# Editing a nanobody against a Dokdonia STAS/SEC14 domain protein

The surface this nanobody covered was a largely hydrophobic patch, formed by a helix and a neighbouring strand, with an acidic loop at its edge. It belongs to a STAS/SEC14 domain-containing protein from an unclassified Dokdonia, and the sequence used may be one domain of that protein. Every structure and binding outcome here was computed, and none was measured.

Target: MIIELNIADDTLGFVYENKIAQDGVNQVKAAIEKKLESHDKINIYLEDDDVDEIEIRAFIDHTFFDISYAKRINRLVIVSNRSWIRRVVRLKDLLMTSDVKAYSSKKRVDALCWVMKK

Starting nanobody: DVQLVESGGGLVQPGGSLRLSCAYSGSSSFIYRVDWYRQAPGKERELVAGIPLIGISGADSTNYADSVKGRFTISRDSAKNTVYLQMNSLKPEDTAVYYCNADAIYGGGPLSYWGQGTQVTVSS

This is the structural model for those sequences.
């Protein structure tokens, strides 16, 4: 299940709950594409809220989507308690022209502050 | 730019129940936590209960003052932008002005906002 957060006009937030699956990834992709119709660049907050299951193909699809849109993303922050997800984020940072950071859920407020900075 | 409106206060007999509401709104701030405080006459404002507005870890980050555990329940309805405080088994000692407080991010930094409060009176 995906929860959309109304963070700011130029900042989309998404929280994956229970499962990271293709239907949730498709909703995130559609929301990002929609926002980019009215904005040149956006910021993105993504959270894995201790999901029980991750469909690996869906996760890969989301990762490639983010990389393919790197020039339209200013800041991307990922919040997850899974260290392997945070390591994937470090690889995304090397491959993207965007600023990319990862935080644990204990640092959620720091992640929000970073992604919303001027 | 954040507005907090408390409602649901009133006069109730000991053992009775009330449900307080905190409706929150704002256009430039992202609210991530709401707390209820109370202040009895001549006393300092004290935390009653708090709930995060993001993530399912809200159960782990929801907290209550010891004096209200088991009697009060905090909950949220994000579709209505409202946090509730269900107060059961009310005692005269619960008489106070109840305030909601929101922690938010504005301009990349944390800010905190207060409502004007709602009176709760527990008396026979």
């Amino acid at each position: 299940m995906i929860i959309e957060l109304n963070i700011a006009d130029d900042t989309l937030g998404f929280v994956y709950e229970n499962k990271i699956a293709q239907d949730g990834v498709n909703q995130v992709k559609a929301a990002i594409e929609k926002k980019l119709e009215s904005h040149d660049k956006i910021n993105i907050y993504l959270e894995d809220d201790d999901v029980d299951e991750i469909e690996i193909r869906a996760f890969i699809d989301h990762t490639f989507f983010d990389i393919s849109y790197a020039k339209r993303i200013n800041r991307l922050v990922i919040v997850s308690n899974r260290s392997w997800i945070r390591r994937v984020v470090r690889l995304k940072d090397l491959l993207m022209t965007s600023d990319v950071k990862a935080y644990s859920s204990k640092k959620r407020v720091d992640a929000l502050c970073w992604v919303m900075k001027k | 730019d954040v507005q907090l409106v408390e409602s649901g206060g009133g006069l109730v007999q000991p053992g009775g129940s009330l449900r307080l509401s905190c409706a929150y709104s704002g256009s430039s701030s992202f609210i991530y936590r709401v707390d209820w405080y109370r202040q009895a006459p001549g006393k300092e404002r004290e935390l009653v209960a708090g709930i995060p507005l993001i993530g399912i870890s809200g159960a782990d980050s929801t907290n209550y003052a010891d004096s209200v555990k088991g009697r009060f329940t905090i909950s949220r309805d994000s579709a209505k932008n409202t946090v509730y405080l269900q107060m059961n088994s009310l005692k005269p000692e619960d008489t106070a002005v109840y305030y909601c407080n929101a922690d938010a991010i504005y301009g990349g930094g944390p800010l905190s906002y207060w409502g004007q409060g709602t009176q709760v009176t527990v008396s026979s």

Numbering runs sequentially along each chain and follows no antibody scheme. At the start, binder Phe30 in CDR1 lay against target Leu5, Asn6, Ile7, Leu112 and Met116, while binder Tyr32 covered target Val109. In CDR2, Ile54 met target Leu5 and Arg108, and the backbone of Ile56 hydrogen-bonded to target Asp49. CDR3 rested on the helix through Ile105. Each trial edited the incumbent, the best design up to that point, and was compared with it.

## Trial 1: p.Ile105Val

For this binder, p.Ile105Val was predicted to help binding. Isoleucine had touched target Cys113 and Met116; valine kept both and added Leu112. Binder Tyr32 and Ile54 also reached target Leu112, and the backbone of binder Ser57 gained a hydrogen bond to target Asp49. Removing one carbon may have let these particular loops settle closer. The variant became the incumbent.

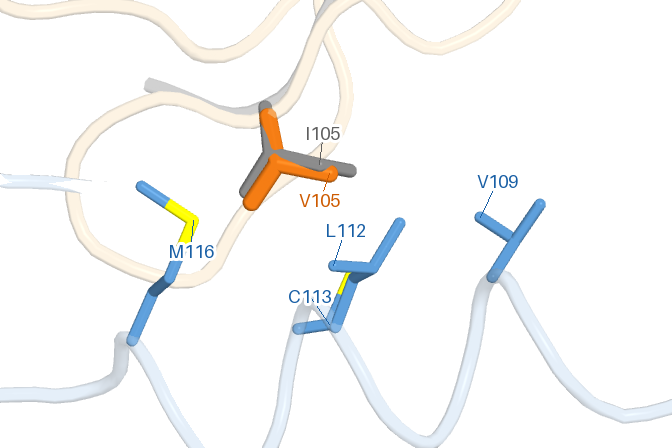
The p.Ile105Val edit beside target Val109, Leu112, Cys113 and Met116, with the old side chain gray, the new one orange and target residues blue. In every panel, a dashed line is a polar contact in that particular model; only those that persist from model to model count as bonds in the text.

## Trial 2: p.Arg33Glu

When p.Arg33Glu was introduced, the modelled complex was weaker. Neither side chain at this CDR1 position held a steady contact with the target, although binder Ile54 lost target Leu112. Direct contacts did not explain the effect of this charge reversal, and Arg33 stayed.

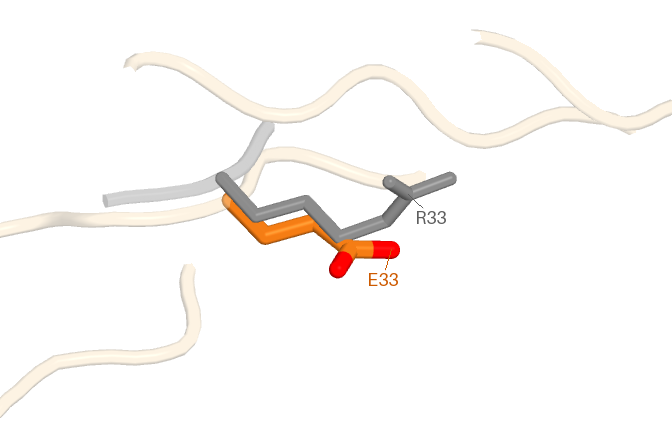
The p.Arg33Glu edit, with no target residue near enough to draw.

## Trial 3: p.Ile56Tyr, p.Val105Phe and p.Pro110Val

Carrying p.Ile56Tyr, p.Val105Phe and p.Pro110Val, the predicted complex appeared far less stable than the incumbent. Binder Ile56 had lain against target Glu17 and bonded to Asp49, Val105 had sat on the helix, and Pro110 had grazed target Cys113. The variant had no reliable placement. Phenylalanine may have crowded the helix, but no edit could be singled out, and all were dropped.

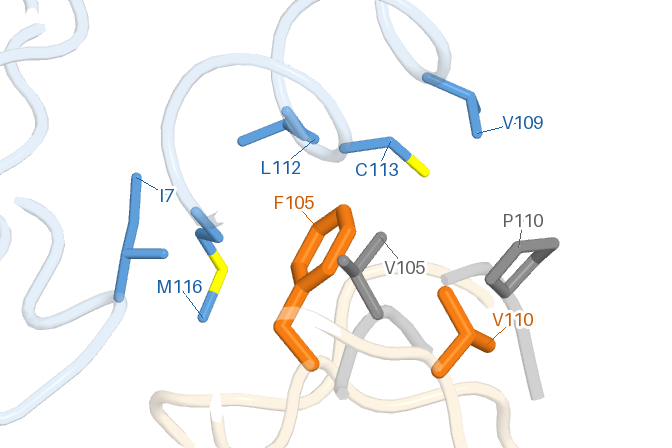
The p.Val105Phe and p.Pro110Val edits near target Ile7, Val109, Leu112, Cys113 and Met116.

## Trial 4: p.Tyr32Phe, p.Val105Tyr and p.Pro110Met

With p.Tyr32Phe, p.Val105Tyr and p.Pro110Met, the binder was expected to engage the target far less readily. All three positions had faced the helix, with binder Tyr32 covering target Val109 and Leu112. Again an aromatic ring at 105 accompanied an uncertain binding mode, but the loss of the Tyr32 hydroxyl or of the proline could also have mattered. The incumbent stood.

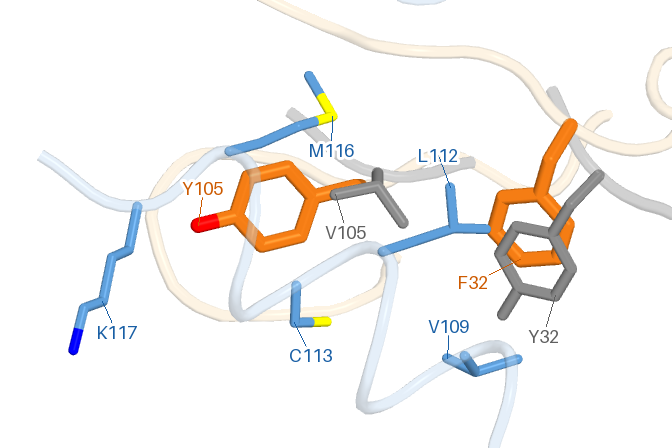
The p.Val105Tyr and p.Tyr32Phe edits near target Val109, Leu112, Cys113, Met116 and Lys117.

## Trial 5: p.Ile54Leu

The p.Ile54Leu edit made no clear difference to predicted binding. Leucine kept isoleucine's contacts with target Leu5, Arg108 and Leu112 and added Tyr45. The site seemed to accept either shape of hydrophobic side chain, and an extra contact did not amount to a gain. Ile54 was retained.

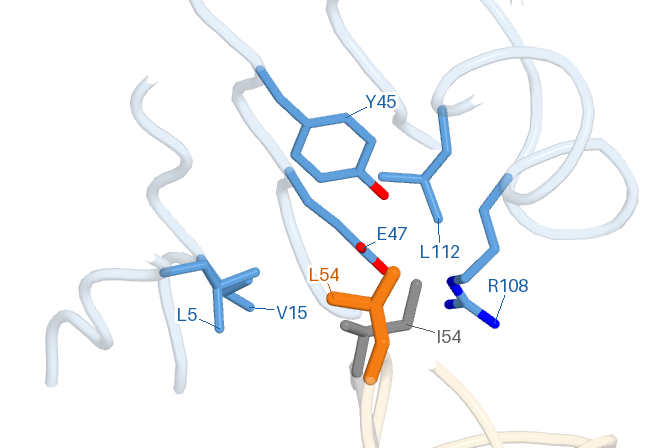
The p.Ile54Leu edit among target Leu5, Tyr45, Arg108 and Leu112.

## Trial 6: p.Ile54Glu

The p.Ile54Glu variant was predicted to bind far less strongly, and it could not be placed with confidence. Target Arg108 might look like a partner for glutamate, but isoleucine had also nestled against target Leu5 and Leu112. Stripping water from a charge between two leucines probably cost more than any salt bridge could repay. The edit was discarded.

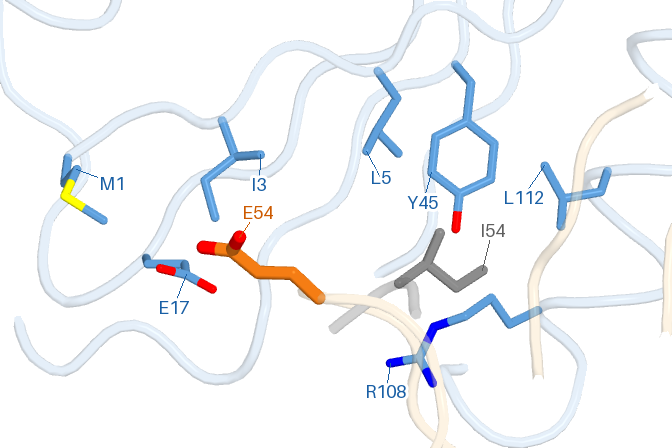
The p.Ile54Glu variant laid onto the earlier design's pose, near target Leu5, Glu17, Tyr45, Arg108 and Leu112.

## Trial 7: p.Gly107Asp

For this binder, p.Gly107Asp hindered predicted binding. Glycine in CDR3 had brushed target Met116 and Lys117, whereas aspartate leaned on Lys118. Meanwhile, binder Ser57 lost its backbone hydrogen bond to target Asp49. Placing an acid beside a lysine evidently did not offset changes elsewhere, and the edit was not kept.

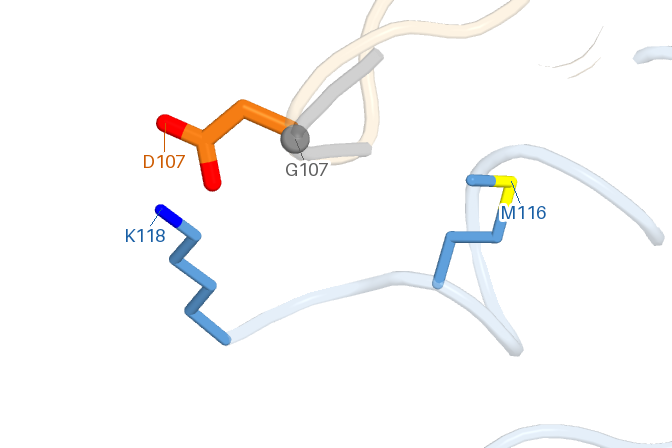
The p.Gly107Asp edit beside target Met116 and Lys118.

## Trial 8: p.Gly58Ser, p.Gly107Gln and p.Gly109Leu

When p.Gly58Ser, p.Gly107Gln and p.Gly109Leu were introduced, the modelled complex was tighter. Binder Ser58 brushed target Asp50, where glycine had made no lasting contact. Gln107 lightly touched target Met116, Lys117 and Lys118, and Leu109, like its predecessor, only skimmed target Cys113. Binder Pro110 now settled onto that cysteine. Replacing glycines may have steadied the loops, though this trial could not apportion the credit. All three edits entered the incumbent.

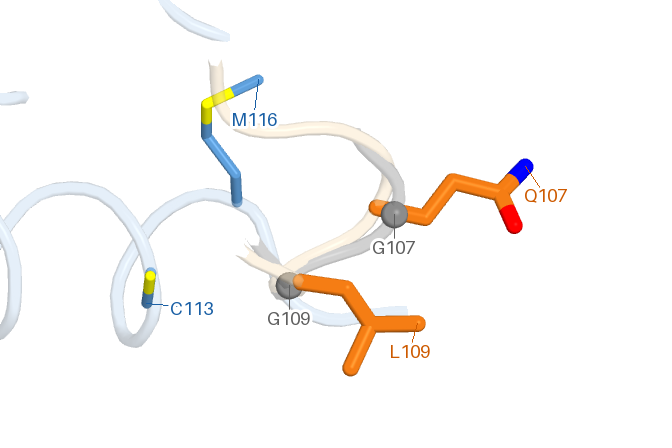
The p.Gly107Gln and p.Gly109Leu edits near target Cys113 and Met116.

## Trial 9: p.Val105Lys

Carrying p.Val105Lys, the computed complex appeared much less stable than the incumbent. Valine had fitted against target Leu112, Cys113 and Met116, but with lysine no dependable arrangement emerged. A long, charged side chain probably suited this nonpolar stretch of helix poorly. Val105 stayed.

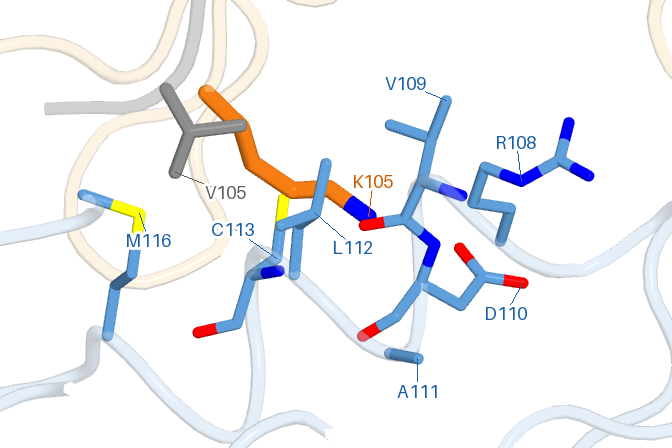
The p.Val105Lys variant laid onto the earlier design's pose, near target Val109, Leu112, Cys113 and Met116.

## Trial 10: p.Phe30Tyr, p.Gly55Arg and p.Gly108Tyr

With p.Phe30Tyr, p.Gly55Arg and p.Gly108Tyr, the binder was predicted to engage the target much less readily, and its position became uncertain. Binder Phe30 had bridged the target's strand and helix, Gly55 had skirted target Asp49 and Arg108, and Gly108 had shared a backbone hydrogen bond with target Met116. A buried hydroxyl, or bulk in place of either glycine, could have been responsible. None was carried forward.

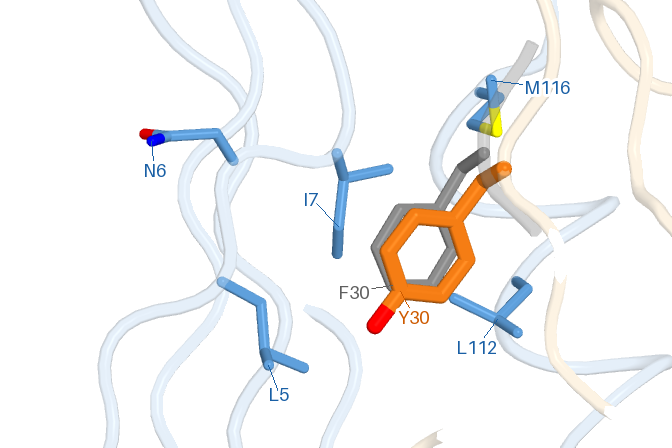
The p.Phe30Tyr edit beside target Leu5, Asn6, Ile7, Leu112 and Met116.

## Trial 11: p.Pro110Trp

The p.Pro110Trp edit hurt predicted binding severely. Proline had rested on target Cys113, while the tryptophan variant found no convincing fit. The large indole may have lacked room, or CDR3 may have needed proline's backbone restraint. Pro110 remained.

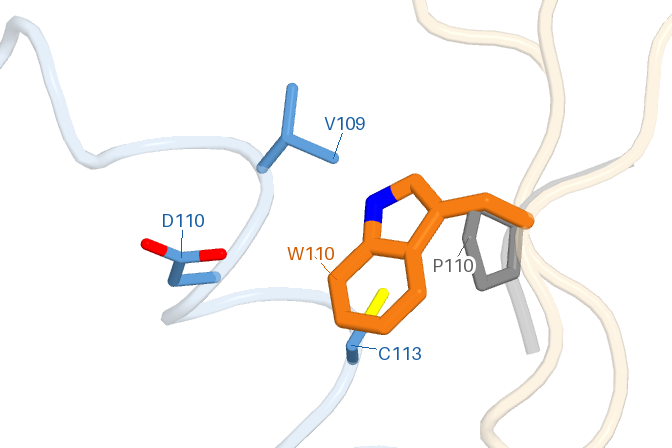
The p.Pro110Trp variant laid onto the earlier design's pose, near target Val109, Asp110 and Cys113.

## Trial 12: p.Val105Ile

The p.Val105Ile variant was expected to bind about as strongly as the incumbent. Restored isoleucine touched the same target residues as valine: Leu112, Cys113 and Met116. Valine's earlier advantage therefore seemed to depend on the surrounding loops, which had since changed. The incumbent kept valine.

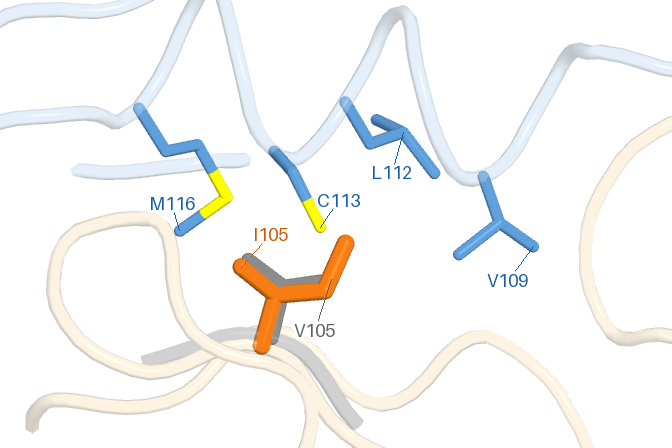
The p.Val105Ile edit beside target Val109, Leu112, Cys113 and Met116.

## Trial 13: p.Ser58Gly

For this binder, p.Ser58Gly was essentially neutral in the prediction. Reverting to glycine removed only a glancing contact with target Asp50. This suggested that the gain in trial 8 came mainly from one or both CDR3 edits. Ser58 stayed in the incumbent.

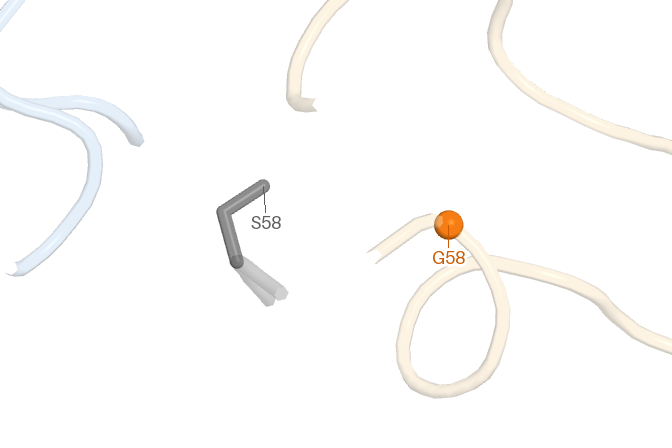
The p.Ser58Gly edit, with the old binder laid onto the new pose and no target residue near enough to draw.

## Trial 14: p.Ser57Asn

When p.Ser57Asn was introduced, the predicted complex was tighter. Serine in CDR2 had hydrogen-bonded to both the side chain and backbone of target Asp49. Asparagine lay against Asp49 and bonded to the backbones of both Asp49 and target Glu17, while its own backbone kept its bond to Asp49. Binder Ser58 gained a hydrogen bond to that aspartate too, although binder Ile54 lost target Leu112. The amide's longer reach probably let it link two target loops. This variant became the incumbent.

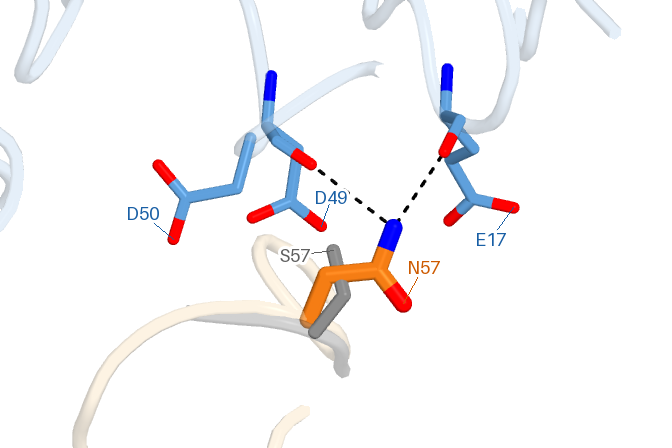
The p.Ser57Asn edit beside target Glu17, Asp49 and Asp50.

## Trial 15: p.Ile56Arg, p.Asn57Gly and p.Pro110Met

Carrying p.Ile56Arg, p.Asn57Gly and p.Pro110Met, the modelled complex appeared far less stable than the incumbent. Binder Arg56 kept the backbone bond to target Asp49 and added bonds to Asn18 and the Asp50 backbone, and Met110 reached target Met116 as well as Cys113. However, Gly57 held none of asparagine's contacts.

The binder also shifted. Its Val105 and Gly108 met target Ile7, while Phe30 lost target Ile7 and Met116, and Tyr32 lost target Leu112. The new contacts apparently could not replace the old, and all three edits were set aside.

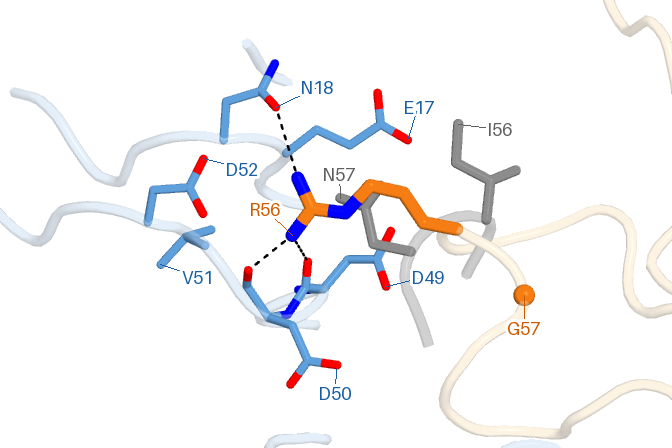
The p.Ile56Arg and p.Asn57Gly edits near target Glu17, Asn18, Asp49 and Asp50.

## Trial 16: p.Asn57Ile

With p.Asn57Ile, the binder was predicted to engage the target less readily. Isoleucine merely brushed target Glu17 and Asp49, where asparagine had made hydrogen bonds, and binder Ser58 lost a bond to target Arg108. Similar size without polar groups seemed insufficient here, so Asn57 stayed.

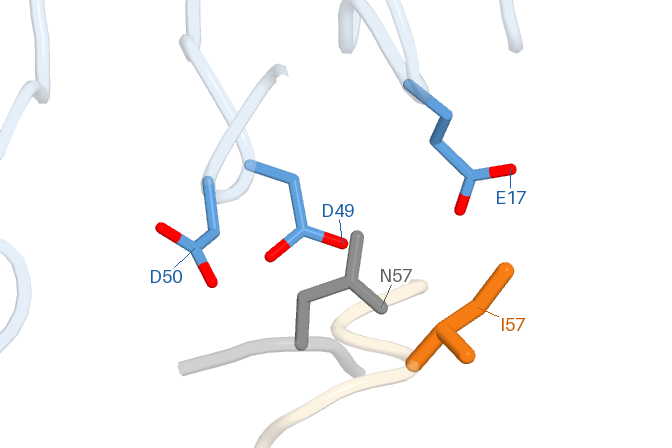
The p.Asn57Ile edit beside target Glu17, Asp49 and Asp50.

## The resulting design

The best design came from trial 14 and carried p.Ser57Asn, p.Gly58Ser, p.Ile105Val, p.Gly107Gln and p.Gly109Leu. It was predicted to bind far better than the starting nanobody, with a confidently modelled interface.

Final nanobody: DVQLVESGGGLVQPGGSLRLSCAYSGSSSFIYRVDWYRQAPGKERELVAGIPLIGINSADSTNYADSVKGRFTISRDSAKNTVYLQMNSLKPEDTAVYYCNADAVYQGLPLSYWGQGTQVTVSS

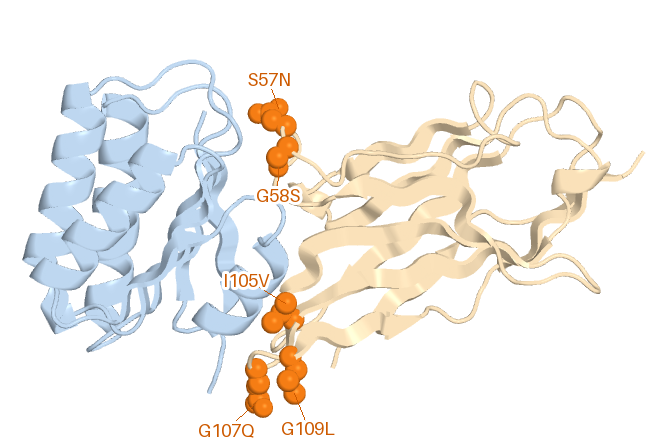
The whole final complex, with the target pale blue, the binder pale orange and side chains that differ from the start as orange spheres.

## What this target wants from a binder

The predictions favored nonpolar cover over the target's helix and adjacent strand: valine or isoleucine at binder position 105, isoleucine or leucine at 54, and proline at 110 against target Cys113. Binder Phe30 and Tyr32 completed that cover, though neither was edited alone.

At the edges, the predictions favored hydrogen bonding. Asparagine did best among the residues tried at binder position 57, linking target Glu17 and Asp49. Binder Ile56 and Ser58 also bonded to Asp49, with Ser58 reaching target Arg108. In CDR3, the Gly108 backbone held target Met116 and Gln107 lay on target Lys118, although the benefit of Gln107 was never separated from that of binder Leu109.

The predictions most strongly disfavored glutamate at binder position 54, lysine at 105 and tryptophan at 110. They also argued against glutamate at 33, aspartate at 107 and isoleucine at 57. Aromatic rings at 105 were suspect, but appeared only alongside other edits.